User: The target is an Hfq-related domain-containing protein from Synechococcales: MDAAGFDPTLPGFRLIQSWMREKRVLSIELVDGRRLDGRLDWQDPEYLALRRDESIDPILIARRAVITVRPLI
The starting minibinder is: SWRKQLPALVSEENIRIVRRVISILEKEKTVEAARKKLGKIYKKAKAEGASKKNISMLFLLFIVLEDAEGDKAEAKAFLEEVLSYLEKNV

Computed backbone of the complex, before any changes:
């Protein structure tokens, strides 16, 4: 099953990178039903680093816990 | 940014990986063509069980190429910045 942005050769990765470049606020839906909003600070093969506030430390979200990634206008 | 991830990626093998990708970018007409060859390298590395450190380096290079937004000169400058960091810290 292909999760958005996990495989950098697939279109989802490029879309997420474009949203990060545009400094979009993203809404991330987790497998436990929670939803987290923030800007994507960085990503690697295992994590999305979501910055919810101007805090120093982003929240690391395991890619396997993510159901959807959606930009908020 | 991708720069925050560089300290964890320092190694002699990752230096060789970045040099290889710079050579590919120099030979290809476009950043997109270089990206496609990087994709083949990434898939082969995954299939061969390359270390997490090497896989993370390859993943980062996709991010670096996306940040260049198709500008070949900018892509080369970014990759040379990556290489310089690795060489100074190995």
């Amino acid at each position: 099953m292909d999760a958005a942005g996990f495989d950098p050769t697939l279109p989802g990765f490029r879309l997420i990178q474009s949203w990060m470049r545009e400094k979009r606020v993203l809404s991330i839906e987790l497998v436990d039903g929670r939803r987290l909003d923030g800007r994507l600070d960085w990503q690697d093969p295992e994590y999305l680093a979501l910055r919810r506030d101007e805090s120093i430390d982003p929240i690391l979200i395991a890619r396997r816990a993510v159901i959807t990634v959606r930009p908020l206008i | 940014s991708w720069r925050k991830q560089l300290p964890a990626l320092v190694s002699e093998e990752n230096i060789r990986i970045v040099r290889r990708v710079i050579s590919i970018l120099e030979k290809e007409k476009t950043v997109e063509a270089a990206r496609k060859k990087l994709g083949k390298i990434y898939k082969k590395a995954k299939a061969e069980g390359a270390s997490k450190k090497n896989i993370s380096m390859l993943f980062l290079l996709f991010i670096v190429l996306e940040d260049a937004e198709g500008d070949k000169a900018e892509a080369k400058a970014f990759l040379e910045e990556v290489l310089s960091y690795l060489e100074k810290n190995v």
Where do they meet?

Expert: The binder's helices 3 and 4 cover target P8, T9 and F13, flanked by target R14, Q17 and R21. Its helix 1 reaches the target strand around D41. All structures and binding effects here are computed, not measured.

User: In the first trial, K43->H edits a helix 3 lysine resting on target T9. Which binds more strongly, variant or start?

Expert: The variant is predicted to, and becomes the baseline. Histidine keeps that contact and hydrogen bonds to target D7 and T9, so its compact polar ring probably suits this loop.

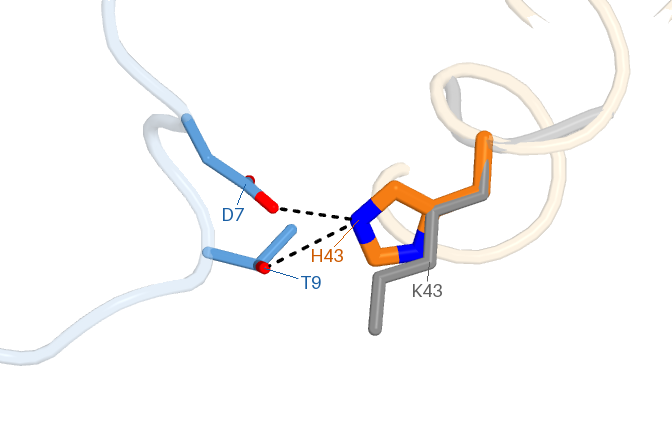
K43->H beside target D7 and T9, with the old side chain gray, the new one orange and target residues blue. Here and below, any dashes link polar atoms that lie close in one sampled model; some don't hold up in repeat predictions, and the text doesn't count them.

User: Is F62->L/E69->K likely to strengthen binding? Binder F62, in helix 4, sits against target P8, T9 and F13, while loop residue E69 pairs with target R21.

Expert: No, it probably weakens it greatly, and no reliable complex emerges. Lost aromatic packing or a positive charge facing arginine could each be responsible.

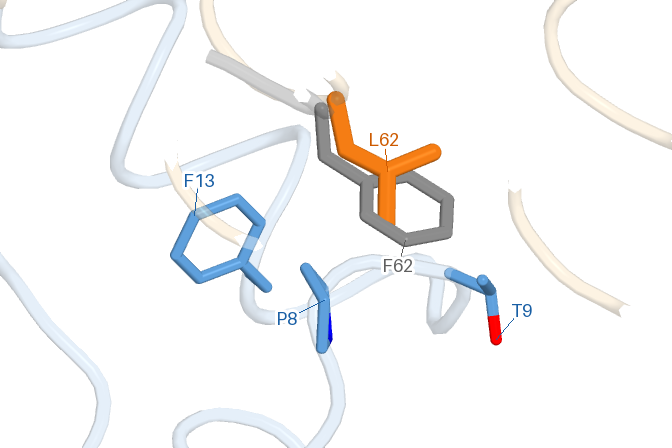
F62->L with target P8, T9 and F13.

User: Is E32->V likely to hurt? This helix 3 glutamate forms a salt bridge with target R14.

Expert: Yes, it likely does. Valine makes no lasting target contact, presumably being too short and lacking the charge to engage arginine.

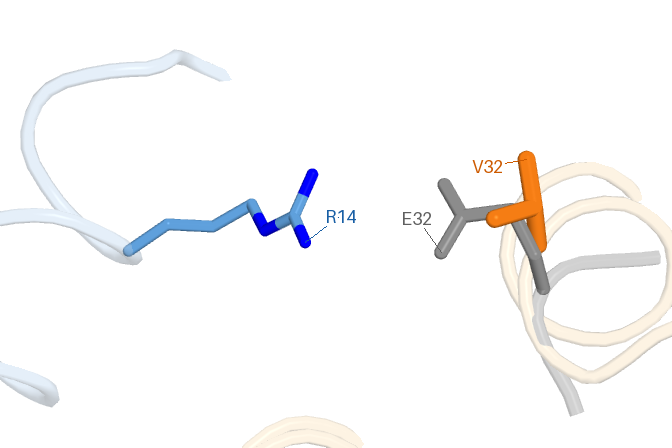
E32->V near target R14.

User: Would F62->Y, changing the ring against target P8, T9 and F13, outcompete the baseline?

Expert: No, it is predicted to lose badly, with no dependable placement. Only a hydroxyl is added, suggesting this pocket has little room for extra bulk or polarity.

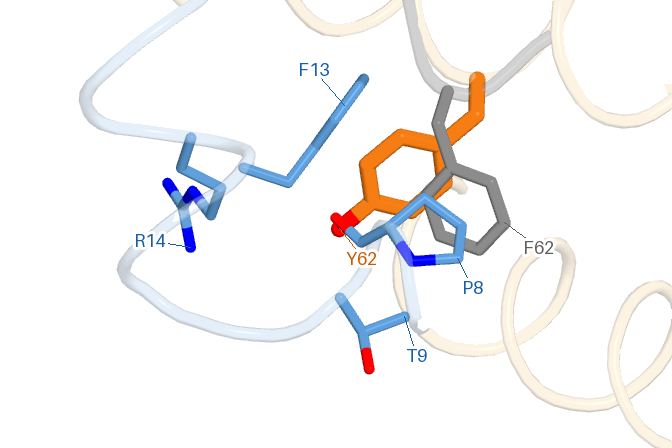
F62->Y among target P8, T9, F13 and R14.

User: How does H43->L/E66->Q rank? Binder H43 bonds to target D7 and T9. Binder E66, in helix 4, lies against target R14 and Q17, forming a salt bridge with R14.

Expert: The baseline is predicted to bind far more strongly, and the variant's pose is uncertain. Histidine's hydrogen bonds and glutamate's charge disappear together, so either could matter.

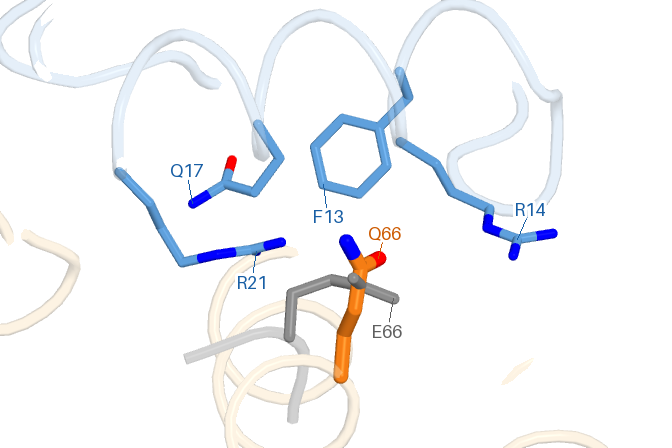
E66->Q with target F13, R14, Q17 and R21.

User: Should R35->Y/E66->S strengthen binding? Both old residues contact target R14, and binder R35, in helix 3, also hydrogen bonds to the backbone of target P8.

Expert: No, predicted binding falls sharply, without a convincing pose. Disrupting two partners of target R14 may be why, though their shares cannot be separated.

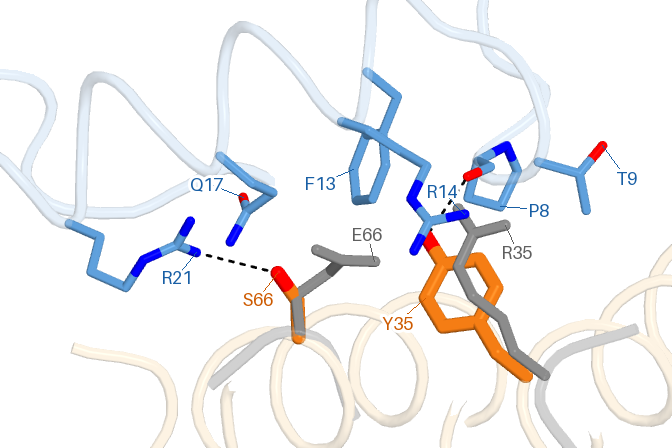
R35->Y/E66->S around target P8, R14 and Q17.

User: Does F59->V hurt? This helix 4 ring touches target P8, F13, Q43, D44 and P45.

Expert: Yes, it likely hurts. Valine contacts only target F6 and seems too small to span the surface between the target's loops, helix and strand.

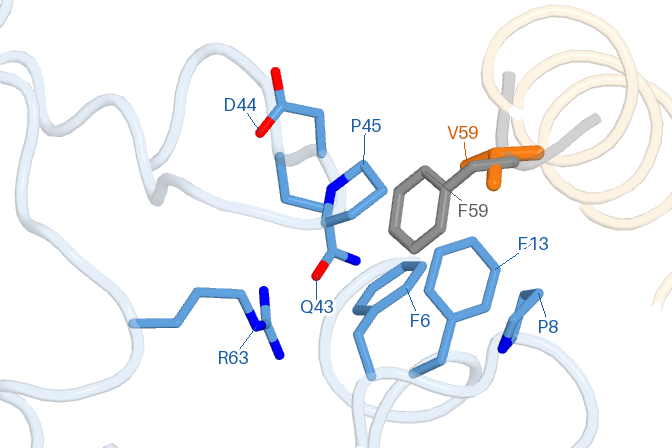
F59->V with target F6, P8, F13 and P45.

User: Would K46->I/S56->N outcompete the baseline? Binder K46, in helix 3, grazes target G5, and binder S56, in helix 4, brushes target P45.

Expert: Yes, plausibly, and the pair joins the baseline. Isoleucine meets target A4, asparagine settles against target P45, and binder K52 gains packing on target E46. Snugger edges may explain it, but neither edit can be credited alone.

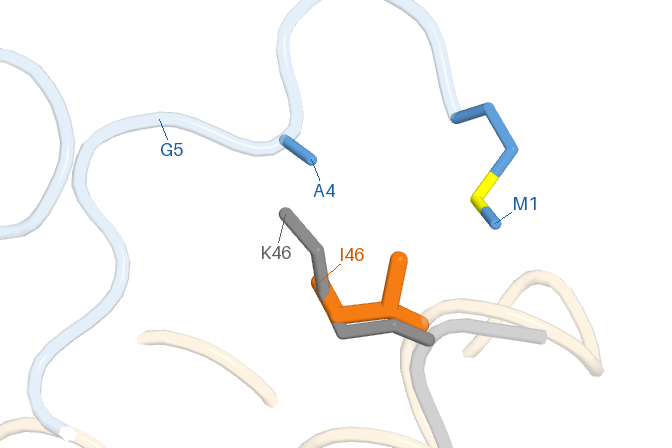
K46->I near target M1, A4 and G5.

User: How does E66->Q rank alone, replacing the glutamate that touches target Q17 and pairs with R14?

Expert: The baseline appears far stronger. Glutamine still lies against both target residues and hydrogen bonds to R14's backbone, but the salt bridge goes, along with some contacts around target A4 and F6. Its shape is so similar that the missing charge is the likely cause.

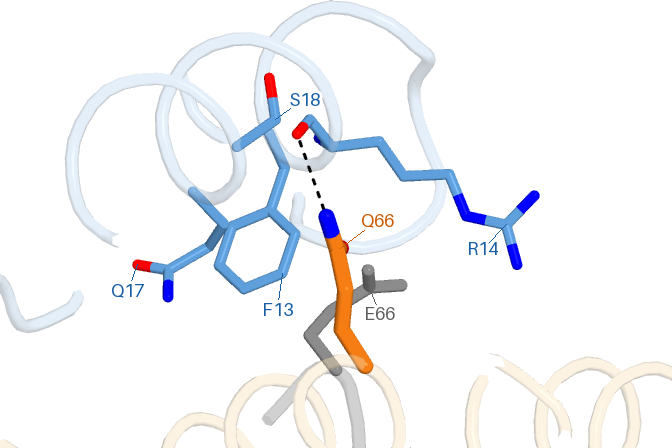
E66->Q with target F13, R14, Q17 and S18.

User: Is F62->E, at the ring contacting target P8, T9 and F13, likely to strengthen binding?

Expert: No, it probably weakens it severely, leaving no trustworthy pose. Burying a charge against a largely nonpolar patch is costly. Together with the tyrosine trial, this suggests a narrow preference for phenylalanine.

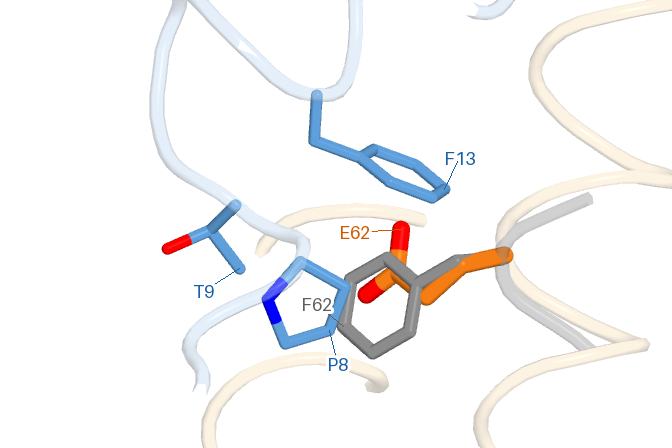
F62->E facing target P8, T9 and F13.

User: Is A47->R likely to hurt? This helix 3 alanine has no regular target contact.

Expert: No, the interaction probably stays about the same, and the baseline stands. Arginine finds no lasting partner either and may simply point into solvent.

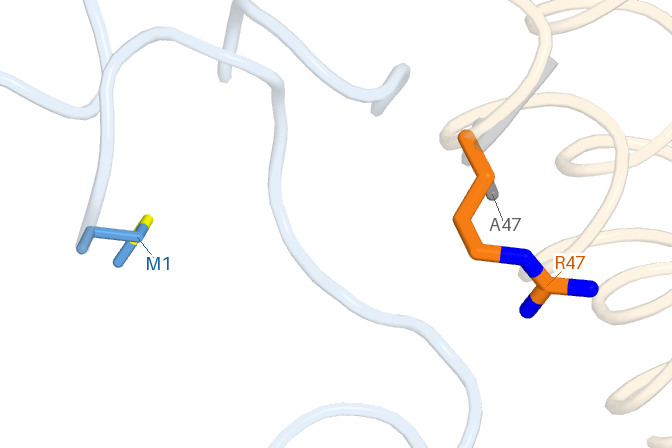
A47->R near target M1.

User: Would A47->Y, at that same noncontacting alanine, outcompete the baseline?

Expert: No, it would plausibly lose. Tyrosine also stays clear of steady contact with the target, so the contacts leave this drop unexplained.

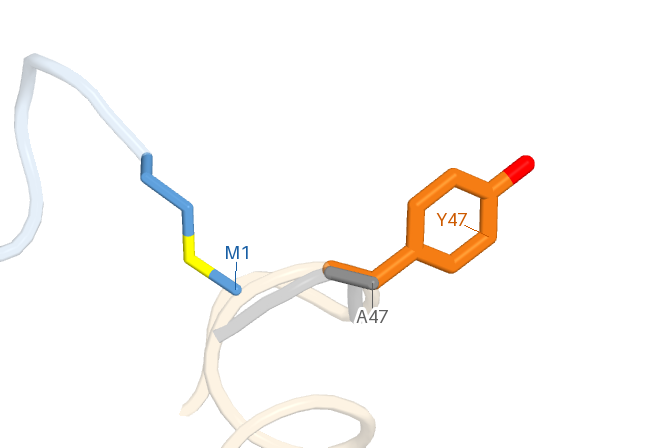
A47->Y near target M1.

User: How does R35->Q rank? The binder's arginine bonds to target P8's backbone and leans on target R14 despite their like charges.

Expert: The baseline is expected to bind much more strongly. Glutamine loses hold of the target, binder E32 loses its salt bridge, and binder Y42 and H43 each lose a hydrogen bond. Arginine's reach probably organizes this region, outweighing any repulsion.

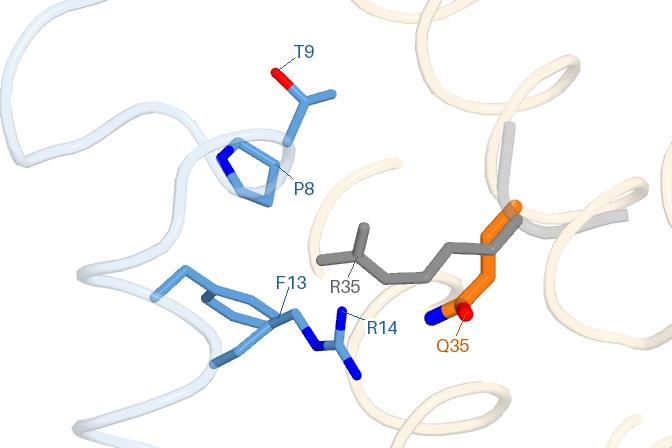
R35->Q with target P8, T9, F13 and R14.

User: Is E66->D likely to strengthen binding, given glutamate's packing on target R14 and Q17 and its salt bridge to R14?

Expert: No, it probably weakens it, though less than glutamine does. Aspartate keeps the salt bridge but loses the packing, and several helix 3 contacts lapse. Charge appears to matter most here, with length also contributing.

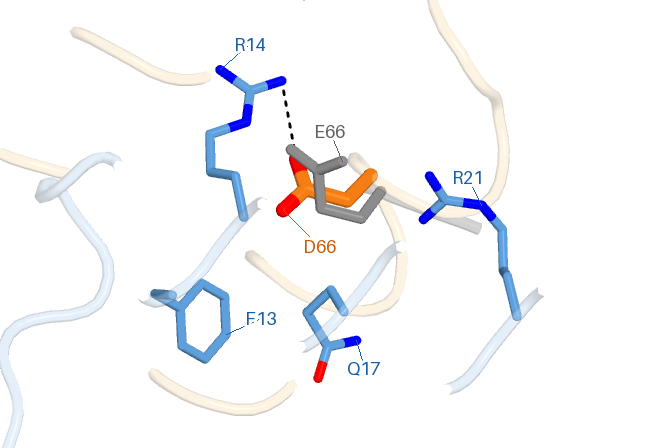
E66->D with target F13, R14, Q17 and R21.

User: Does I63->S hurt? This helix 4 isoleucine rests against target F13 and Q17.

Expert: No, it is predicted to help greatly and enters the baseline. Serine hydrogen bonds to target Q17, while binder D67 gains a hydrogen bond to Q17 and a salt bridge with target R21. The smaller side chain may let this polar network form, outweighing hydrogen bonds lost by binder Q5, Y42 and H43.

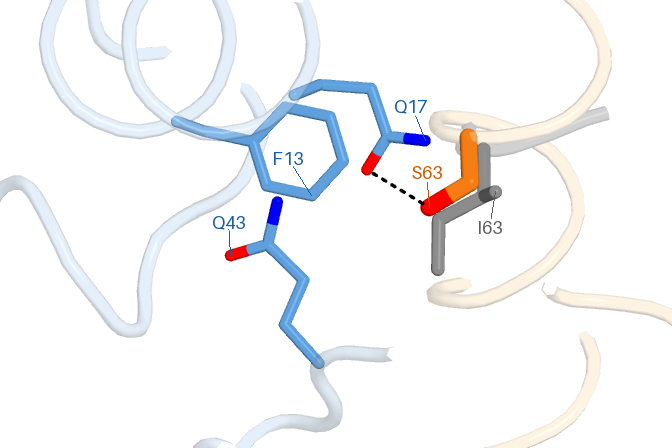
I63->S with target F13, Q17 and Q43.

User: Would L60->M outcompete the baseline? This helix 4 leucine makes no consistent target contact.

Expert: Plausibly not; they look evenly matched, so leucine stays. Methionine makes none either, as expected for a conservative swap away from the interface.

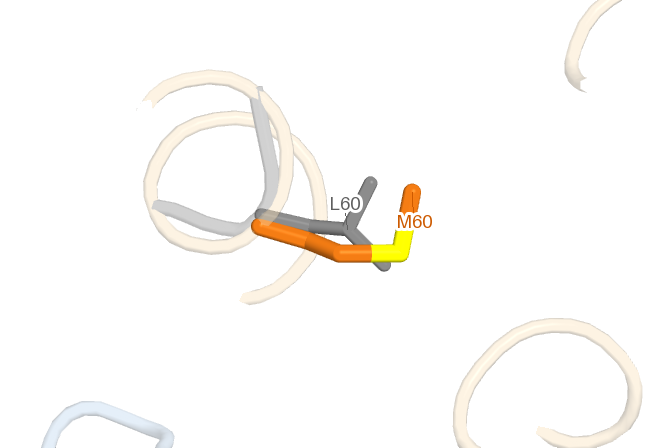
L60->M, with no target residue close enough to draw.

User: Which design comes out best, and what does this target want?

Expert: It carries K43->H/K46->I/S56->N/I63->S and is predicted to bind far better than the start: SWRKQLPALVSEENIRIVRRVISILEKEKTVEAARKKLGKIYHKAIAEGASKKNINMLFLLFSVLEDAEGDKAEAKAFLEEVLSYLEKNV

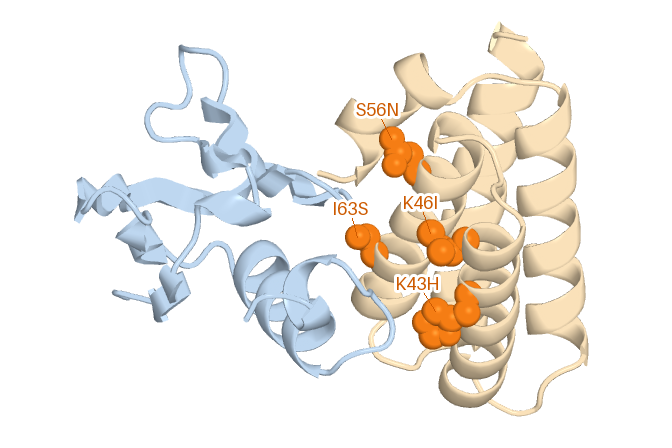
The final complex, with the target pale blue, the binder pale orange and side chains differing from the start as orange spheres.

The predictions favor phenylalanines at binder positions 59 and 62, covering target P8 and F13. Around target R14, they favor glutamates at binder 32 and 66, plus binder R35 reaching target P8's backbone. At the edges, they favor histidine at binder 43 beside target D7, and a small polar residue at binder 63 facing target Q17, with binder D67 and E69 meeting target R21. Binder I46 and N56 are supported only as a pair, and their contacts do not persist in the final model.

On the binder, the predictions argue against shrinking F59, adding polarity at 62, shortening R35 or E66, neutralizing either glutamate beside target R14, and placing tyrosine at 47.